The target is a SnoaL-like polyketide cyclase from Chitinophaga. Its binding site combines a helical surface with neighboring loops, and the binder is a nanobody (VHH). All structures and binding effects described here are predicted by computation, and none is measured experimentally.

Target sequence: MTTQEKNKIIVRKFNEEFLMNGDLEVFETVVDKDFINYNFPASEDTRTITRDFIYTLHKAITNRKLTIIDMLTEGDKVVTFKTIEGTLSAPFMNATVIGSKITLKIIDIVQLRDEKYIGHWSVREVII

Starting nanobody: EVQLVESGGGLVQAGGSLRLSCVASGITIDKSILAWYRQPPGNERDWVATIAGDEAYYADSVKGRFTVSRDNAKNTLYLQMNSLEPEDTATYYCWDENRVIWGQGTLVTVSS

The predicted pose of the binder on its target:
Amino acid sequence: MTTQEKNKIIVRKFNEEFLMNGDLEVFETVVDKDFINYNFPASEDTRTITRDFIYTLHKAITNRKLTIIDMLTEGDKVVTFKTIEGTLSAPFMNATVIGSKITLKIIDIVQLRDEKYIGHWSVREVII
Amino acid sequence: EVQLVESGGGLVQAGGSLRLSCVASGITIDKSILAWYRQPPGNERDWVATIAGDEAYYADSVKGRFTVSRDNAKNTLYLQMNSLEPEDTATYYCWDENRVIWGQGTLVTVSS
Repeated sequence: MTTQEKNKIIVRKFNEEFLMNGDLEVFETVVDKDFINYNFPASEDTRTITRDFIYTLHKAITNRKLTIIDMLTEGDKVVTFKTIEGTLSAPFMNATVIGSKITLKIIDIVQLRDEKYIGHWSVREVII
Repeated sequence: EVQLVESGGGLVQAGGSLRLSCVASGITIDKSILAWYRQPPGNERDWVATIAGDEAYYADSVKGRFTVSRDNAKNTLYLQMNSLEPEDTATYYCWDENRVIWGQGTLVTVSS
């Protein structure tokens, strides 16, 4: 099994077990202590910010369903194109109609080293 | 550096009122999406209220009893809590969605 094939398996596990189900053991195991989420200022503890952002996503969007549309690799990076659908249970980004259906359309890039996340970039679109 | 600091918690009897404050430093709150969450003893944090621009949003359990507001000149978020019930007992946290930052919390205990 190639490193790129292993990295795809790790990213799928992270999406299914932590992103969707909030398994903190998976977060602590997969996300390196030196991890940087480049969506946030470099002066911040972006590892903790990533954990806390997902926590509030879980509170805001309930009955979640993940669809991985595609997953690509280049070098040490995995690119994932995915949607998360659910019910809006608290305001999130610019979605405010509680009880409505919400879809997050996401493309992210994860950089891995030694089977751990060391970097992350994403773009997200909220579809109401 | 960047901090949110809650205050105003304490012990209050059922039917009473309390006003919580959340003072921001190192950031300006005037364009932030700000929220209150609460964590009852032994439970997870639950959403309470959000203010975005001039619009306020509330969880069903607090509608009509709680009011969220902000004072941009004081860089402060408020939660006015009226008609308090024992079920409102929790640690209350303020949250800045734009910066993804929590305050450290203030404890509210409502006795029957």

Numbering is sequential along each chain. Initially, nanobody Y37, E44, R45, W95 and W102 lie along target D52, Y55, T56 and K59, while V100 sits among target F40, I49, D52 and F53. Nanobody W47, T50, Y57 and E97 meet the target loop spanning A90 to T96. This design is the first lead.

Mutant 1 combines K31G, G53N and E97F and is predicted to be very harmful. The first two positions, in CDR1 and CDR2, have no stable contacts, whereas E97 in CDR3 hydrogen-bonds to the target M93 backbone. A phenylalanine side chain cannot form that bond, which may contribute, but no reliable complex emerges.

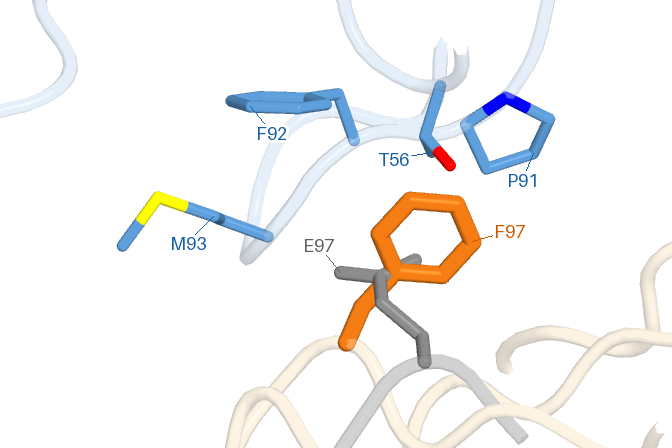
E97F near target T56, P91, F92 and M93, with the old side chain gray, the new one orange and target residues blue. In every panel, a dashed line is a polar contact in that particular model; the text follows the consensus of the predictions, so the two can differ.

With T50Y, Y57F and W95Y, predicted affinity decreases sharply. In the current lead, CDR2 residues T50 and Y57 rest against target P91, and CDR3 residue W95 against target D52 and T56. The mutant cannot be placed confidently. A bulky tyrosine at 50 might crowd the proline, although the three effects are inseparable.

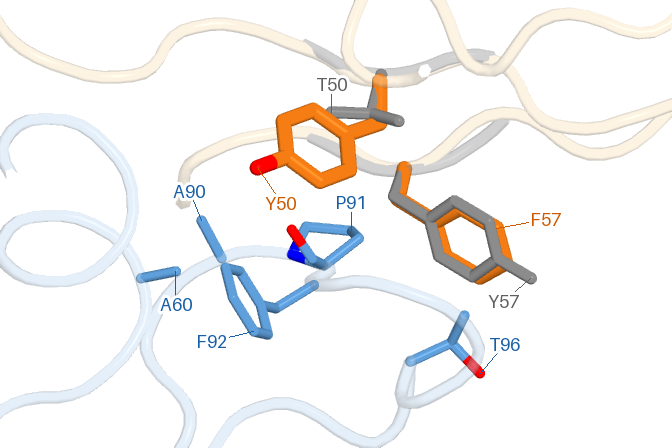
T50Y and Y57F, overlaid on the lead's pose, near target A90, P91 and T96.

The pair K31N and A52L is predicted to improve binding greatly. Position 31 still makes no lasting contact, but L52 in CDR2 reaches target N94, which alanine does not. Added packing from the longer side chain is the likelier explanation, though neither mutation is isolated. Both are carried forward.

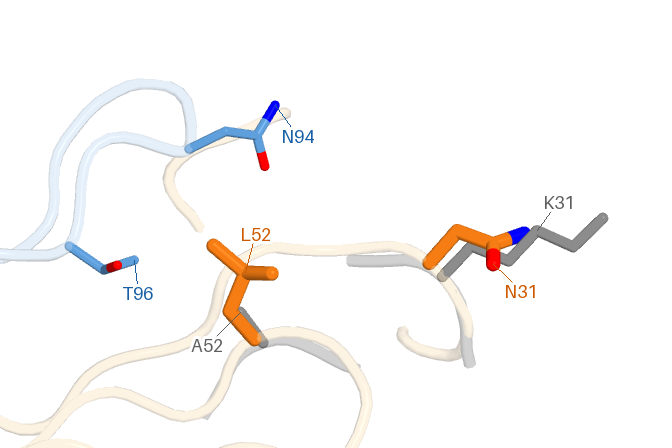
A52L and K31N, with target N94 and T96.

Mutant 4, carrying I33T, T50V and W95L, is predicted to impair binding severely. In the current lead, CDR1 residue I33 grazes target M93 and N94, T50 meets target P91, and W95 covers target T56. No dependable binding mode remains, perhaps because valine lacks the threonine hydroxyl or leucine lacks a broad aromatic face.

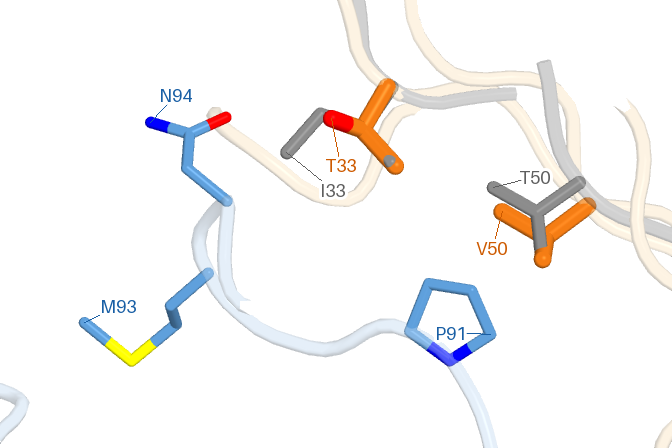
T50V and I33T beside target P91, M93 and N94.

Together, I33V and Y57W are predicted to be harmless, leaving binding about the same. W57 preserves the packing against target P91 and T96 and adds a hydrogen bond to the latter's backbone. V33 only brushes target N94, and W95 regains contact with target D52. These added interactions bring no evident benefit, and the current lead stays.

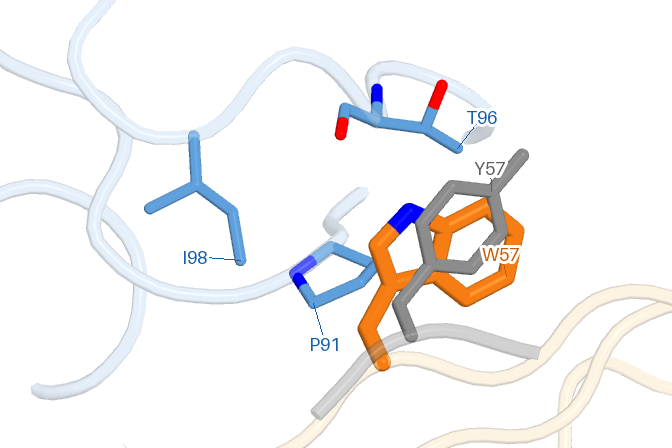
Y57W beside target P91, T96 and I98.

Combining T50Y, Y57F and V100T decreases predicted affinity steeply. The nanobody adopts a different pose, with Y50 and F57 leaving target P91 for target I49 and D52, respectively. In CDR3, T100 keeps none of valine's contacts. Threonine is similar in shape, but its hydroxyl may suit that largely hydrophobic patch poorly, and the CDR2 mutations could also drive the shift.

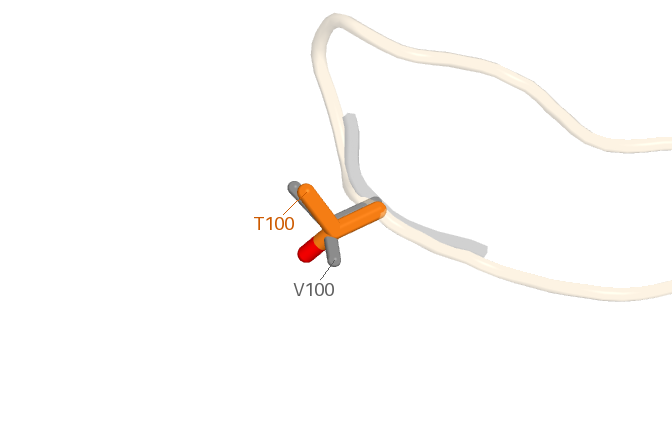
V100T, with the lead overlaid on the mutant's pose.

Mutant 7 introduces I33Q, L52A and E97F, a set predicted to be strongly harmful. It trims away the leucine that contacts target N94, replaces the glutamate that engages target F92 and M93, and makes position 33 polar. Weakened contact with this loop may explain why no convincing complex forms.

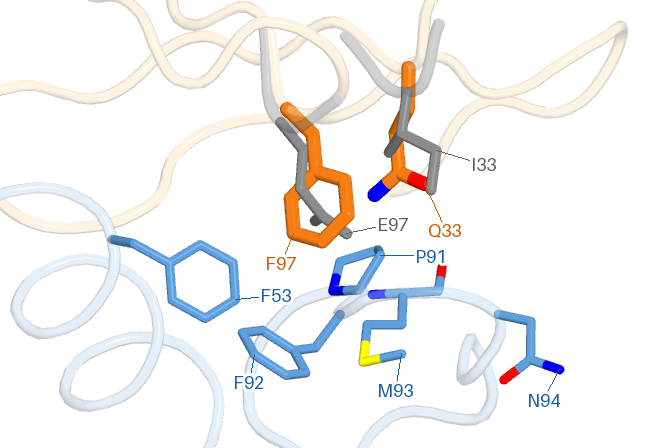
E97F and I33Q near target F53 and P91 through N94.

The combination T50I, L52Y and V100I is predicted to impair binding greatly. Each mutation enlarges a side chain already touching the target, at P91, N94 and the patch around F53, respectively. Crowding is plausible, but without a trustworthy pose it cannot be located.

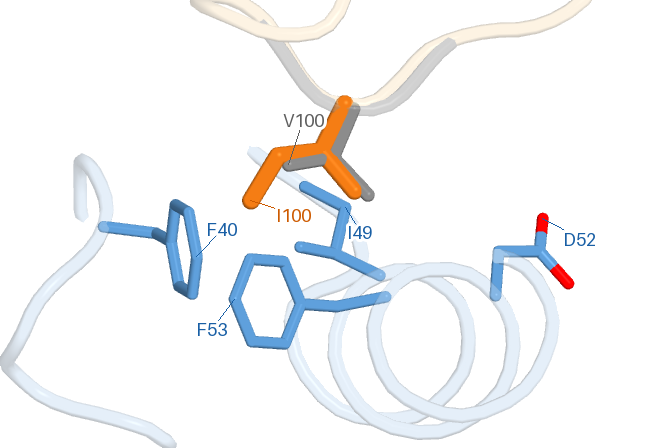
V100I, overlaid on the lead's pose, among target F40, I49, D52 and F53.

For I33F, T50V and W95Y, predicted affinity decreases substantially. The mutant puts a large ring where I33 skims target M93 and N94, removes a hydroxyl beside target P91, and changes the ring over target T56. Its placement is uncertain, and any of these could be responsible.

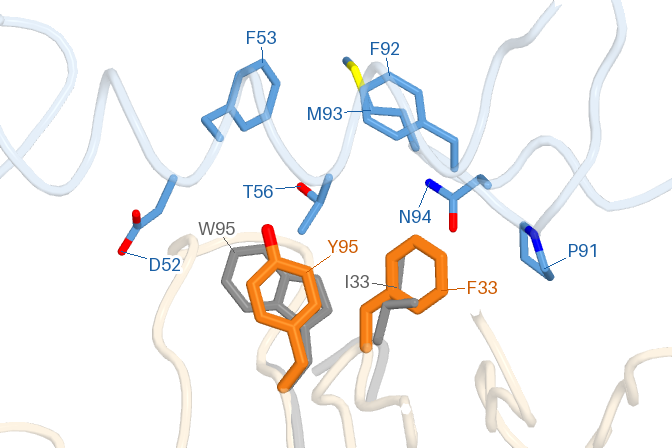
I33F and W95Y, overlaid on the lead's pose, near target D52, T56, M93 and N94.

The single mutation E97A is predicted to be harmful. Alanine loses both the packing against target F92 and the hydrogen bond to the target M93 backbone. Nanobody W95 picks up target D52, apparently too little to compensate, so the current lead is retained.

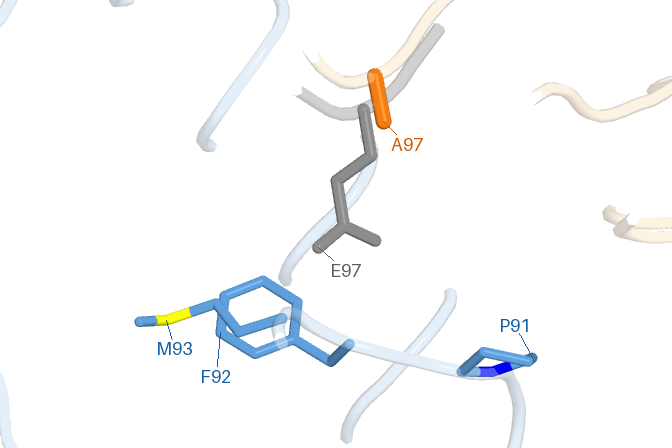
E97A beside target P91, F92 and M93.

E97F alone is predicted to impair binding severely. It removes the same glutamate from beside target F92 and M93, but unlike alanine leaves no credible pose, suggesting that the ring is too bulky here. This mutation could suffice to explain mutants 1 and 7.

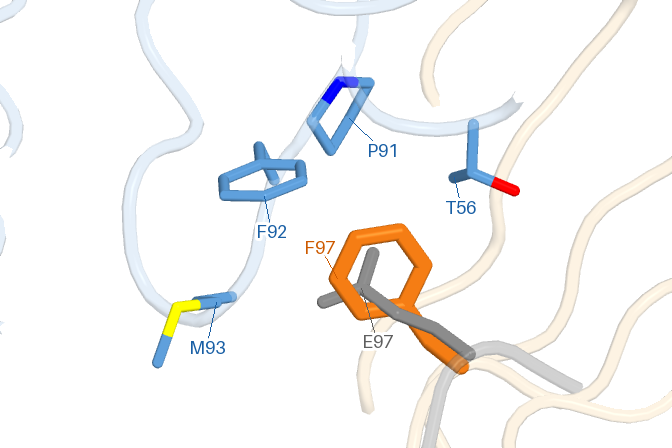
E97F beside target T56, P91, F92 and M93.

Mutant 12 joins T28S, I33Q and E97A, and predicted affinity increases. Position 28 in CDR1 has no stable contact before or after. Q33 lightly touches target P91 through N94, a longer stretch than isoleucine reaches, while A97 again gives up its loop contacts and W95 gains target D52. Because E97A alone is unfavorable, the CDR1 mutations presumably make the difference. Flexible, polar glutamine may fit this loop well alongside a small residue at 97, though such faint contacts do not settle the matter. This mutant becomes the current lead.

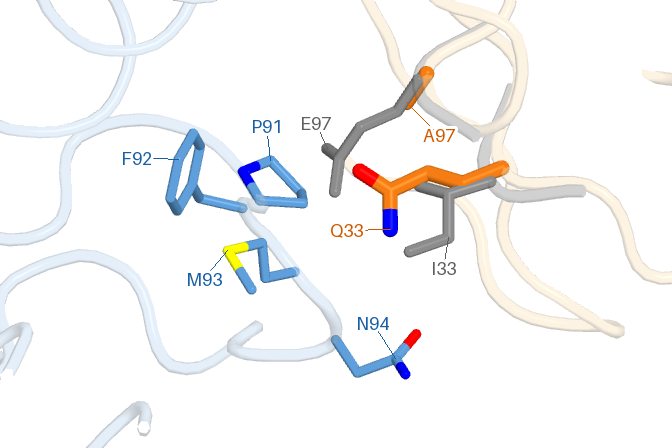
I33Q and E97A beside target P91, F92, M93 and N94.

Adding Q33L, W95A and V100Y is predicted to be very harmful. Alanine removes the ring covering target D52 and T56, tyrosine may overfill the site between target F40 and F53, and leucine removes the amide near the target loop. The mutant has no well-defined pose from which to separate these effects.

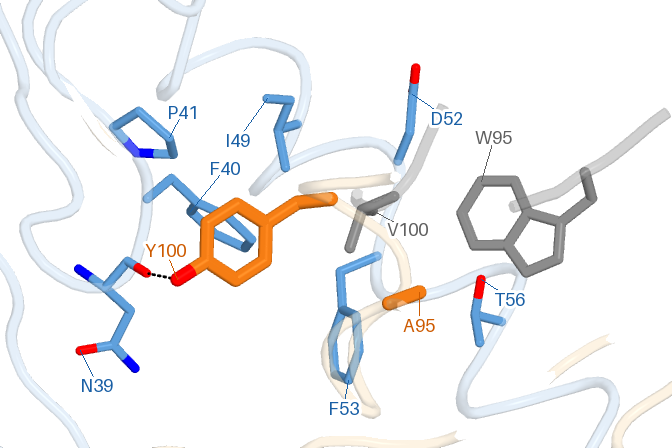
V100Y and W95A near target F40, I49, D52, F53 and T56.

With Y57D and V100I, predicted affinity decreases sharply. Aspartate substitutes a short, charged group for the ring against target P91 and T96, and isoleucine adds bulk near target I49 and F53. No reliable complex results. Aromatic rings pack well on proline, so that loss is a reasonable suspect, but V100I also appears in mutant 8.

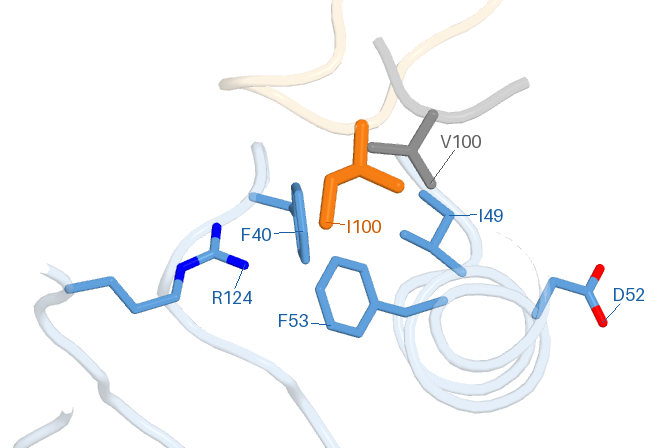
V100I among target F40, I49, D52, F53 and R124.

On its own, W95F is predicted to be helpful. Phenylalanine keeps the contact with target T56 but gives up target D52, and a salt bridge between nanobody R99 and target E44 also disappears. The contacts therefore do not explain the gain, although a compact, nonpolar ring may fit the helix more comfortably. F95 joins the current lead.

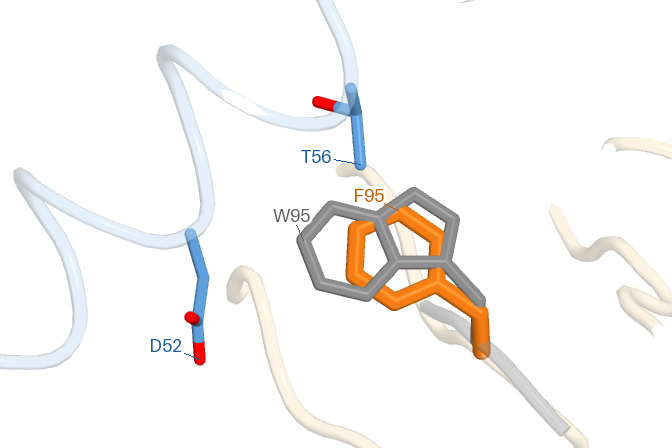
W95F beside target D52 and T56.

The mutation L52N is predicted to impair binding greatly. L52 only grazes target T96 in the current lead, yet the similarly sized, polar asparagine leaves the nanobody without a dependable pose. So light a contact hardly accounts for this, and leucine's hydrophobicity may also support the surrounding CDR2 surface.

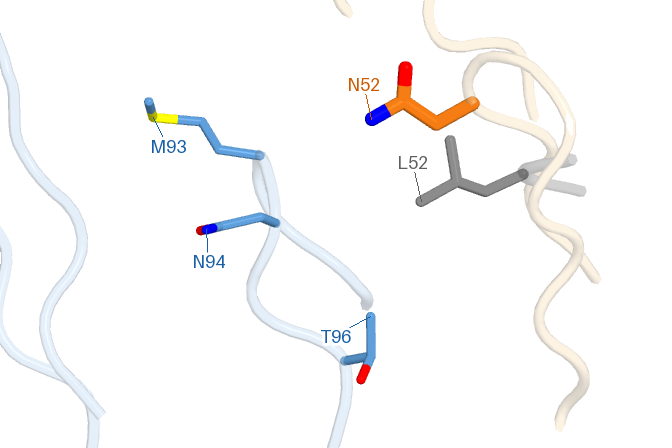
L52N near target M93, N94 and T96.

Pairing L52F with Y57H is predicted to be strongly harmful. Phenylalanine adds rigid bulk near target T96, while histidine offers target P91 a smaller, more polar ring than tyrosine. Either could disturb the fit of CDR2, and the complex cannot be modelled confidently.

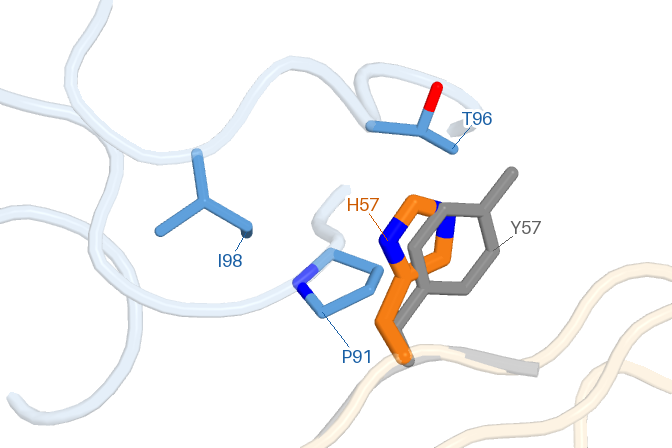
Y57H, overlaid on the lead's pose, near target P91, T96 and I98.

Mutant 18 carries L52I, F95R and R99Y, and predicted affinity decreases steeply. Arginine puts a charge where phenylalanine packs against target T56, perhaps the most disruptive change. However, L52I alters branching near target T96, and R99Y replaces a CDR3 residue that skims target I49. No convincing pose distinguishes among them, and the current lead stands.

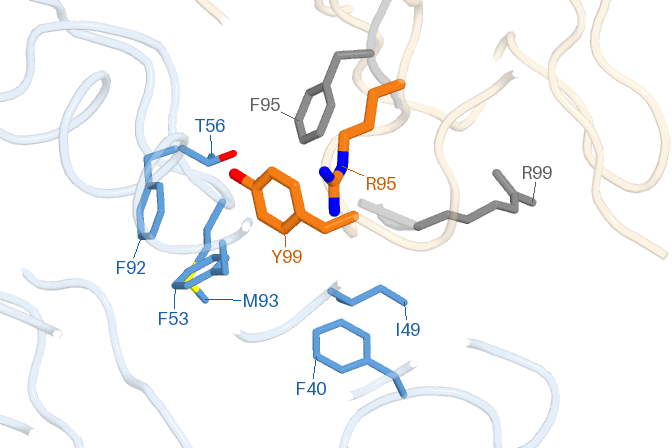
R99Y and F95R near target F40, I49, F53, T56, F92 and M93.

The best design overall is the W95F mutant, which differs from the start by T28S, K31N, I33Q, A52L, W95F and E97A. Its interface is modelled with confidence, and its predicted binding is far better than that of the starting nanobody.

Final nanobody: EVQLVESGGGLVQAGGSLRLSCVASGISIDNSQLAWYRQPPGNERDWVATILGDEAYYADSVKGRFTVSRDNAKNTLYLQMNSLEPEDTATYYCFDANRVIWGQGTLVTVSS

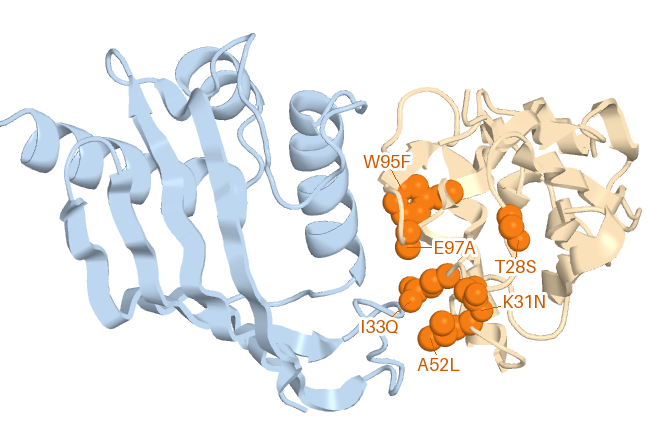
The final complex, with the target pale blue, the nanobody pale orange and side chains that differ from the start as orange spheres.

The predictions favor a binder that holds both the target helix and the adjacent loop. On the helix, nanobody E44 and D46 form salt bridges with target K59, Y37 packs against that lysine, and R45 engages target Y55 through packing and a backbone hydrogen bond. Nanobody W102 hydrogen-bonds to target D52 and shares target T56 with position 95, where phenylalanine is preferred to tryptophan. Small, hydrophobic V100 occupies the patch formed by target F40, I49, D52 and F53.

On the loop, the favored arrangement surrounds target P91 with nanobody W47, a compact T50 and a large aromatic residue at 57, either tyrosine or tryptophan. Leucine suits position 52, and alanine at 97 is favored only in the company of Q33 and S28. The clearest things to avoid are phenylalanine at 97 and asparagine at 52. Every mutant that alters T50 or V100, or makes position 57 or 95 nonaromatic, is also predicted to bind far more weakly, although those mutations occur only in combinations.